# Reading the interface of a nanobody designed against AF_0307

The target is AF_0307, an uncharacterized protein from Archaeoglobus fulgidus.

Target sequence: GSAVDYILEKNFGDRFVKKEFKLWPYYENIKEVIKWIENESDAVAFSSHTARLFDSTLLERRGIKIIPIIFVRHPIIRIHSAYHYERKQVDIFRPGPVIARNTDFKGYVEIRLAIPRQEFNVSNFHVFRLADMLHGEKNMKPLEKALIALKRLPFIGLVEEFEKSMTKLEETVREYFPEFKASVIRTNVQFSPDMPLEERLKIIKNEVGKDFYKKLMEINEEDMVLWEKVVDMYKEGF

The binder is a 121-residue nanobody, numbered sequentially along its chain rather than by an antibody scheme.

Starting sequence: EVQLLESGGGEVQPGGSLRLSCAASGFTFSNYAISWYRQAPGKQREWVSTISSGGSTLYAESVKGRFTISRDNAKNTLYLQMSSLRAEDTAVYYCAKLSYRYGSSTWYDYWGQGTLVTVKP

Here is the predicted structure of the unmutated complex.
Amino acid sequence: GSAVDYILEKNFGDRFVKKEFKLWPYYENIKEVIKWIENESDAVAFSSHTARLFDSTLLERRGIKIIPIIFVRHPIIRIHSAYHYERKQVDIFRPGPVIARNTDFKGYVEIRLAIPRQEFNVSNFHVFRLADMLHGEKNMKPLEKALIALKRLPFIGLVEEFEKSMTKLEETVREYFPEFKASVIRTNVQFSPDMPLEERLKIIKNEVGKDFYKKLMEINEEDMVLWEKVVDMYKEGF
Amino acid sequence: EVQLLESGGGEVQPGGSLRLSCAASGFTFSNYAISWYRQAPGKQREWVSTISSGGSTLYAESVKGRFTISRDNAKNTLYLQMSSLRAEDTAVYYCAKLSYRYGSSTWYDYWGQGTLVTVKP
Repeated sequence: GSAVDYILEKNFGDRFVKKEFKLWPYYENIKEVIKWIENESDAVAFSSHTARLFDSTLLERRGIKIIPIIFVRHPIIRIHSAYHYERKQVDIFRPGPVIARNTDFKGYVEIRLAIPRQEFNVSNFHVFRLADMLHGEKNMKPLEKALIALKRLPFIGLVEEFEKSMTKLEETVREYFPEFKASVIRTNVQFSPDMPLEERLKIIKNEVGKDFYKKLMEINEEDMVLWEKVVDMYKEGF
Repeated sequence: EVQLLESGGGEVQPGGSLRLSCAASGFTFSNYAISWYRQAPGKQREWVSTISSGGSTLYAESVKGRFTISRDNAKNTLYLQMSSLRAEDTAVYYCAKLSYRYGSSTWYDYWGQGTLVTVKP
């Protein structure tokens, strides 16, 4: 997200680069991402909303260590936050903002589910993105791939535990960049008192109605499993 | 039992108009988004338009400004008004209901049998 981009820019300046890619098909995406990483020989930090995850051993054999910086969030909260963020964008080309500006939240979900290759934005988003690490494993189910990817990642963040996540990111990155600082400079702009997660979920449930909320949970069931596993990891102080 | 029955297809000259209908039964029509898709011979099925349960509409760029989706909840019927038709609009048109089924990555379990629209070259 933008907070992570800010941290990377503050630490790495001109050695931080951003680029976007065509998401489909998968193998063309990762080919372009790998070319980007190799061609930006002066850069050490890379940010993209559209770079898909791949098995990092493809670059490690060439002496390039990859530290993916990936966050998970409660799936219902993530979707609702994405809707409200995208409604405020003036972009007329990206599907998310266009859909969000023309619908209420329930309609946003319904329409994204209807458009091919848009459904992952509102259904098991984190599982979809993590499963890309094992994209070539055709006989493995997406949740299985995502859980294996979770075990292999050197870092996983939890939005609900952002300060703890920043501490862990510092620990991970300082092995390679000892002066790296991931502490978010507290800005007063975002830190009005946050309501508890369960209260936020009640508000969303009331907004869309019980029947739709139940279905929204059902189409995000795998993300719930993944999220709960990361929550447990953060409770244990890993 | 959910049923979706498309009708209104036919042959038309370029620049012409057709109105497609989708009669729905077996579910509370007003509670669901309903969509139109189309499939040209040898091509993958593509999304055309969706009307949400709340009445919001969105269109594929290729049909925006030429096609209008609407619903009549009292008649359990979805419509697609097509105008300024082009050769590339030739396809079998399907209506589909959003699925809420557990454990499926498929969000549309229920499809009509389709209605053929042919725009003469």

The site is mostly helical. The target's Ile99, Ile111, Leu113, Ala114 and Ile115 offer nonpolar surface around the charged Glu110, while Phe212 and Lys215 contribute from farther along the chain. The starting nanobody meets it with all three binding loops (CDR1, CDR2 and CDR3) and part of its framework.

All structures and binding outcomes here are computed predictions, with no measurements behind them. Each trial makes substitutions in the baseline, the best design so far.

## Trial 1: L58I

Would the L58I variant be predicted to bind less well than the baseline?

Result: No; better binding is predicted. In CDR2, Leu58 rests against the target's Ile99 and Ile111. Isoleucine keeps both and adds Ile115, so its different branching may suit this nonpolar patch. Elsewhere, the binder's Trp107 reaches target Ser123 and its Tyr108 hydrogen-bonds to the Ala114 backbone, although its Thr50 loses Ile111. L58I is carried forward.

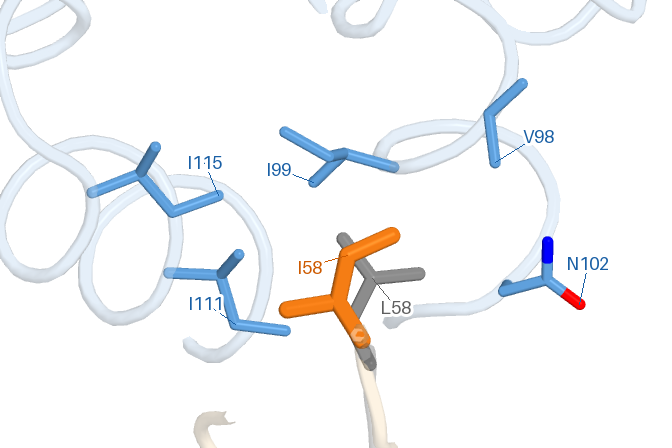
L58I, with the old side chain gray, the new one orange, and target residues Val98, Ile99, Asn102, Ile111 and Ile115 blue. Throughout, dashed lines are the polar contacts of just the one model drawn; the text counts only contacts that most of the models share.

## Trial 2: T50F/I58N

Is T50F/I58N predicted to help, hurt or be neutral?

Result: It hurts predicted binding severely. In the baseline, these CDR2 positions cover the target's Ala114, Ile99, Ile111 and Ile115. The variant cannot be placed reliably on the target, so there are no new contacts to interpret. Phenylalanine may be too bulky at position 50, but this trial alone cannot separate the substitutions.

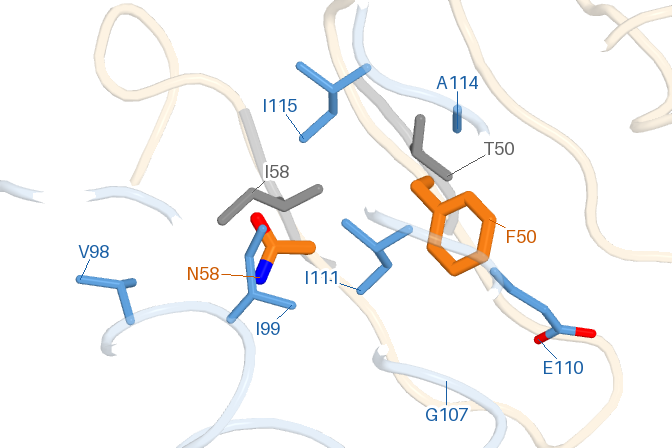
T50F/I58N with target residues including Ile99, Glu110, Ile111, Ala114 and Ile115.

## Trial 3: I58N/S105H

Would the I58N/S105H variant be expected to bind better or worse than the baseline?

Result: Neither; predicted binding is about the same. Polar Asn58 retains only Ile111 of the three target isoleucines, while His105 in CDR3 grazes target Glu119, where serine had no stable contact. Since Asn58 is tolerated here, Phe50 becomes the likelier cause of the previous loss. The baseline stays.

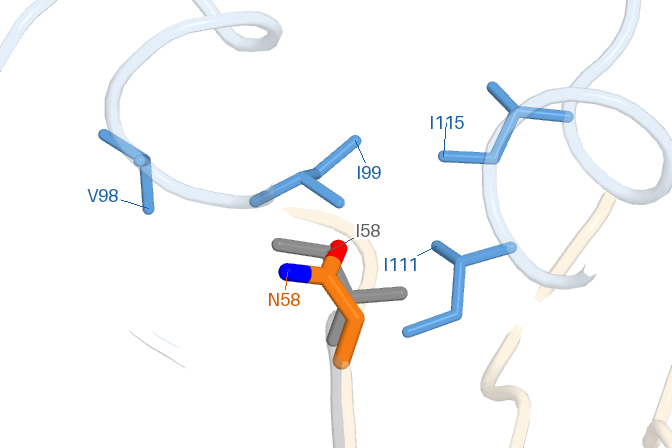
I58N with the target's Val98, Ile99, Ile111 and Ile115.

## Trial 4: T50V/I58Y/Y102T

Is it correct to say that T50V/I58Y/Y102T outperforms the baseline in predicted binding?

Result: Correct; it is predicted to outperform the baseline. Val50 replaces threonine's hydroxyl with a methyl group and touches target Ile111 as well as Ala114. The Tyr58 ring keeps all three target isoleucines and extends to Pro95 and Val98. The binder's Ser56 also gains a hydrogen bond to target Thr103.

In CDR3, Thr102 gives up tyrosine's hydrogen bonds to target Asn124 and Glu222 and only skims the surface. Fuller nonpolar coverage by CDR2 plausibly explains the gain, though no single substitution can claim it. All three enter the baseline.

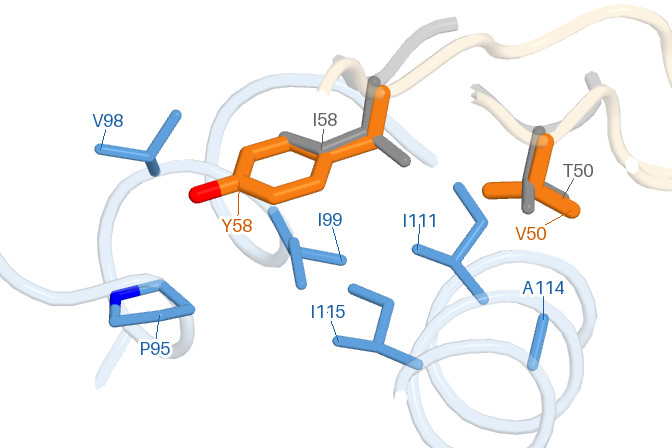
T50V/I58Y with the target's Pro95, Val98, Ile99, Ile111, Ala114 and Ile115.

## Trial 5: V50A/T102Y

Does V50A/T102Y improve complementarity at the modelled interface?

Result: No, predicted binding worsens slightly. Ala50 hardly reaches the target's Ile111 and Ala114, against which valine sits snugly, and Tyr102 finds no lasting partner in place of threonine's light contacts. The binder's Ser56 loses its bond to Thr103. Alanine may leave the space at position 50 underfilled. Neither substitution is kept.

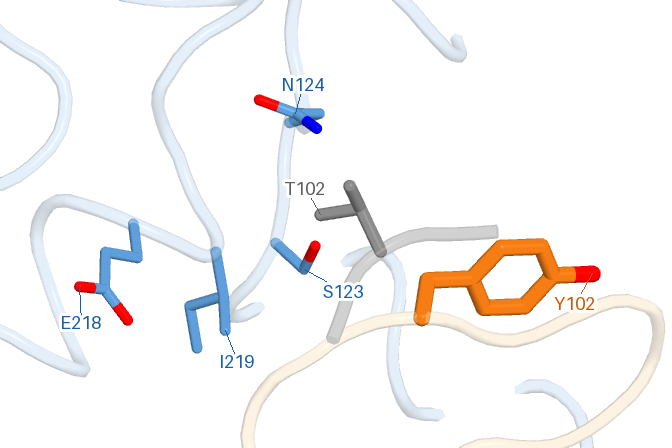
T102Y with the target's Ser123, Asn124, Glu218 and Ile219.

## Trial 6: N31Y/R101T/S105R

Is N31Y/R101T/S105R predicted to give weaker binding than the baseline?

Result: No, comparable binding is expected. Position 31 in CDR1 only brushes target Glu110 as either asparagine or tyrosine, and CDR3 positions 101 and 105 make no stable contact before or after. Their peripheral location probably explains the tolerance. The baseline is unchanged.

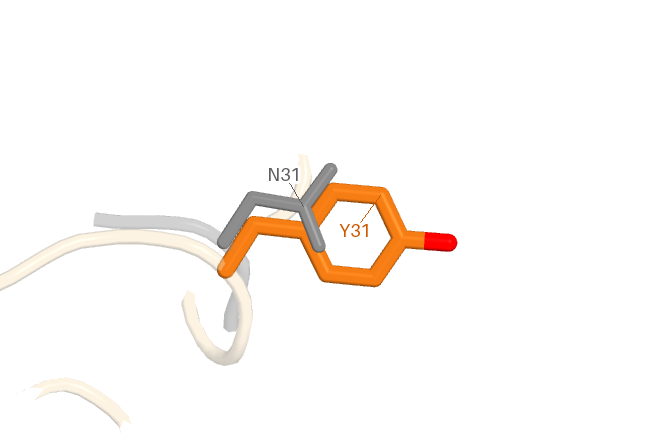
Close-up of N31Y in the binder.

## Trial 7: V50T/Y58W/T102Y

How would you rate the predicted effect of V50T/Y58W/T102Y: helps, hurts or neutral?

Result: It hurts predicted binding by a large margin. Thr50 keeps target Ala114 but loses Ile111, and the binder's Ser56 loses its bond to Thr103. Trp58 touches the same target residues as tyrosine, while Tyr102 lies against target Asn124, Ile219 and Glu222, hydrogen-bonding to the last.

These contacts do not explain so large a drop. A polar group at position 50 and a bulkier ring at 58 may fit the nonpolar patch poorly together. The baseline stands.

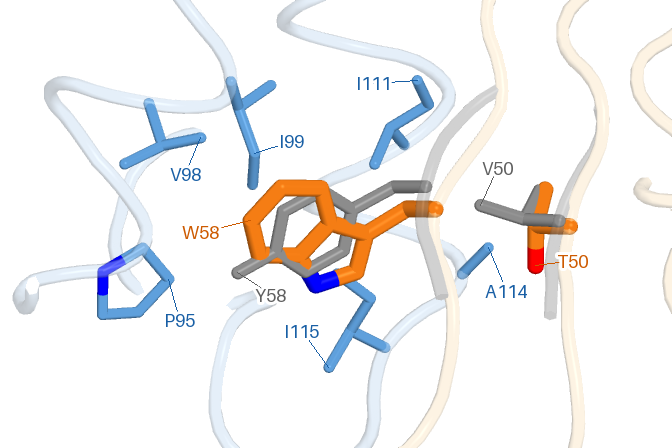
V50T/Y58W with the target's Pro95, Val98, Ile99, Ile111, Ala114 and Ile115.

## Trial 8: T102Y

Would T102Y alone be expected to bind better or worse than the baseline?

Result: Neither; about the same binding is expected. Tyrosine replaces threonine's glancing contacts with packing against target Asn124 and Glu222 and a hydrogen bond to Glu222, yet brings no net benefit and is not kept. This points to V50A for the slight loss in trial 5, and to V50T, Y58W or both for the large loss in trial 7.

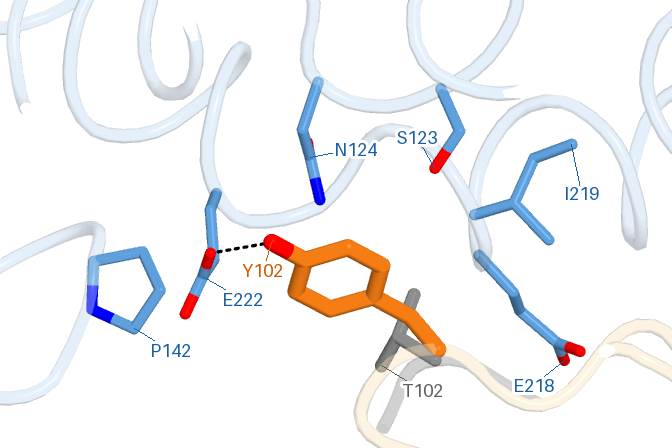
T102Y with target residues including Ser123, Asn124, Ile219 and Glu222.

## Trial 9: R101T/T102R/S105K

Is it correct to expect R101T/T102R/S105K to outperform the baseline in binding?

Result: Correct, though the predicted advantage is slight. Thr102 lightly touched the target, positions 101 and 105 had no stable contact, and none of the three new CDR3 residues has one either. Contacts therefore do not explain the gain. Positive charge nearer the target's Glu119 and Glu218 might help at a distance, but that is conjecture. All three substitutions are carried forward.

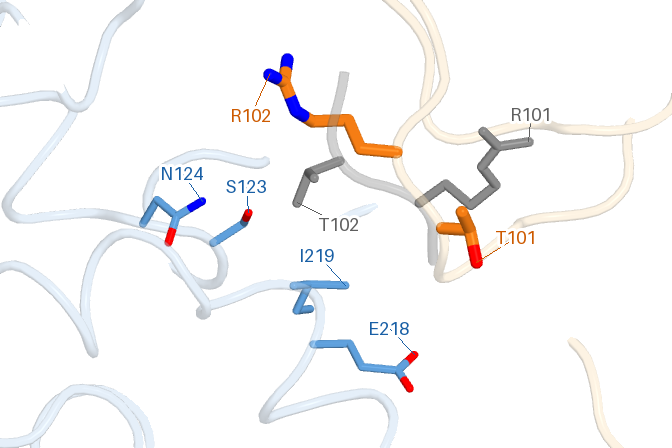
R101T/T102R with the target's Ser123, Asn124, Glu218 and Ile219.

## Trial 10: E11L/N31D/S35G

Does E11L/N31D/S35G improve the modelled fit to the target?

Result: No, predicted binding worsens. Framework position 11 stays out of contact, and Asp31 grazes target Lys106 as well as Glu110. Gly35 in CDR1 loses serine's light touch on target Ala114.

In CDR3, Tyr100 and Tyr108 lose their hydrogen bonds to target Glu110 and Ala114, and Trp107 loses Ser123, although the binder's Tyr32 gains a bond to Lys215. Glycine might remove support for CDR3, but its effect is not isolated. The baseline is retained.

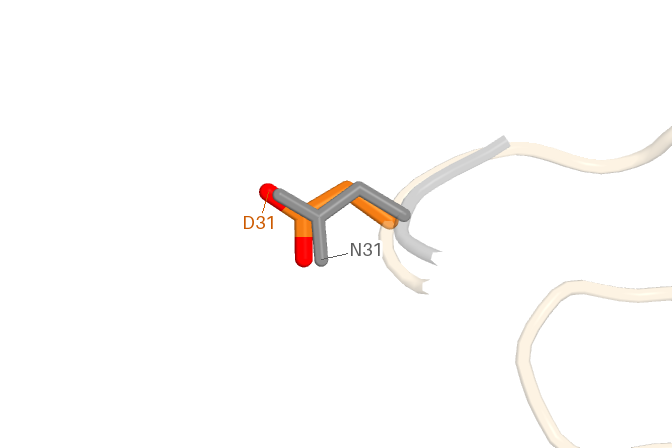
Close-up of N31D in the binder.

## Trial 11: N31D/T106P

Would the N31D/T106P variant be expected to bind less well than the baseline?

Result: No, comparable binding is predicted. Asp31 skims target Glu110 as asparagine does, and CDR3 position 106 has no lasting contact either way. The binder's Tyr100 again loses its bond to Glu110 and its Trp107 loses Ser123, so neither these losses nor N31D seems sufficient to explain trial 10. Nothing is carried forward.

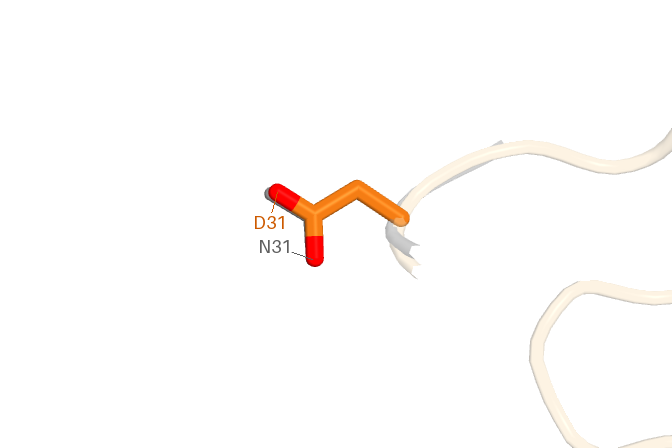
The binder's N31D substitution at close range.

## Trial 12: E11L/E61D

Does E11L/E61D help predicted binding, hurt it or leave it alone?

Result: It is predicted to be neutral. Neither framework position engages the target before or after, and the baseline stays. With E11L and N31D each tolerated in other company, S35G is the likeliest source of the loss in trial 10.

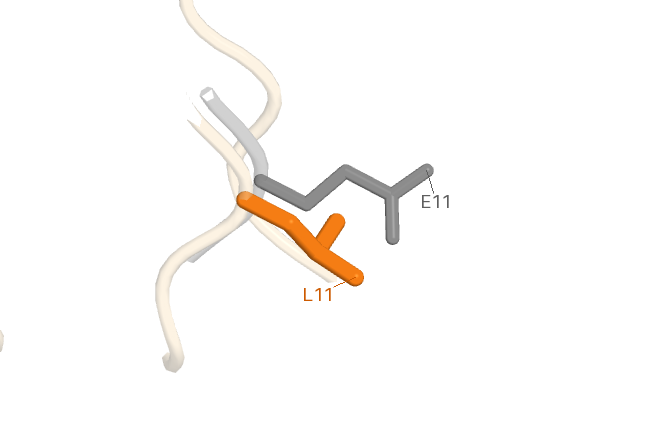
Close-up of E11L in the binder.

## Trial 13: S56R/R102T/K105R

Would the S56R/R102T/K105R variant be predicted to bind better or worse than the baseline?

Result: Worse binding is predicted. Ser56 in CDR2 hydrogen-bonds to target Thr103 and the Asn102 backbone, whereas Arg56 merely leans on Thr103. The binder's Ala33 also loses Glu110.

The two CDR3 positions, previously unengaged, gain contacts: Thr102 bonds to the target's Glu218 backbone and touches Ile219, and Arg105 forms a salt bridge with Glu119. These apparently fail to compensate, and the variant is set aside.

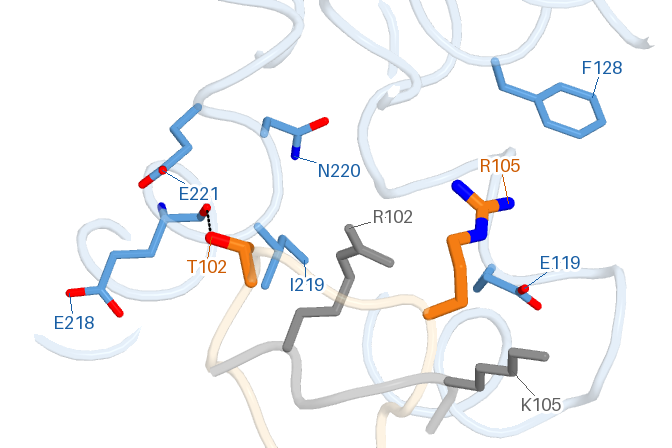
R102T/K105R with target residues including Glu119, Glu218 and Ile219.

## Trial 14: R102T/K105R

Is it correct to say that R102T/K105R outperforms the baseline in predicted binding?

Result: Incorrect; predicted performance is on par, and the baseline stays. Thr102 gains contact with target Ile219, while Arg105, like lysine, has no stable partner.

The only sequence difference from trial 13 is at position 56, which implicates S56R in that loss. Ser56 loses its Asn102 bond here, and its Thr103 bond in other neutral trials, so neither bond alone seems essential. Arginine's bulk or charge, or losing both bonds together, may be what matters.

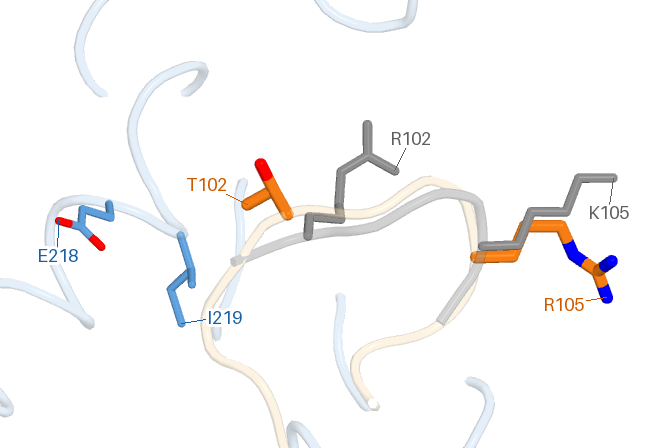
R102T/K105R with the target's Glu218 and Ile219.

## The final design: T50V/L58Y/R101T/Y102R/S105K

The best design comes from trial 9 and is predicted to bind far better than the starting nanobody, with a confidently modelled interface.

Final sequence: EVQLLESGGGEVQPGGSLRLSCAASGFTFSNYAISWYRQAPGKQREWVSVISSGGSTYYAESVKGRFTISRDNAKNTLYLQMSSLRAEDTAVYYCAKLSYTRGSKTWYDYWGQGTLVTVKP

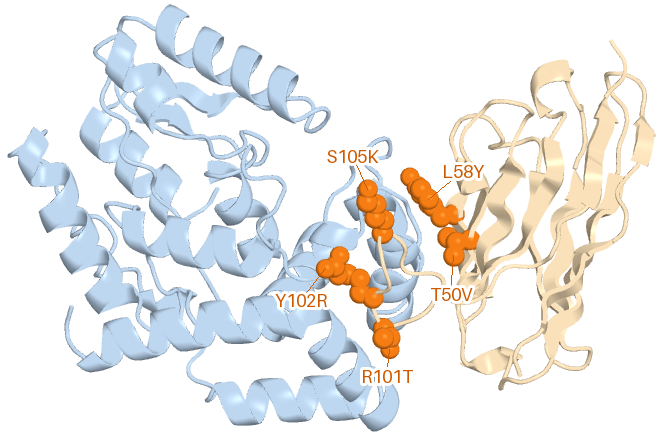
The final complex, with the target pale blue, the binder pale orange and side chains that differ from the start as orange spheres.

## What this target wants from a binder

The predictions favor well-sized, largely nonpolar side chains in CDR2: valine at position 50 against the target's Ile111 and Ala114, and tyrosine at 58 across Pro95, Val98, Ile99, Ile111 and Ile115. At 56 they favor a small hydrogen-bonding serine beside target Asn102 and Thr103.

In CDR3, Leu98, Tyr100 and Trp107 gather around target Leu113, and Tyr108 bonds to the Ala114 backbone. The binder's Ser53 and Tyr100 bond to Glu110, and its Trp47 covers Ile115 and Pro116. These residues are never substituted, so their importance is inferred from contacts alone.

Binder positions 31, 101, 102 and 105 tolerate varied chemistry, and extra contacts there need not improve predicted binding. The predictions disfavor arginine at 56, the pairing of Thr50 with Trp58, and probably phenylalanine at 50 and glycine at 35. Alanine at 50 appears to carry a slight cost.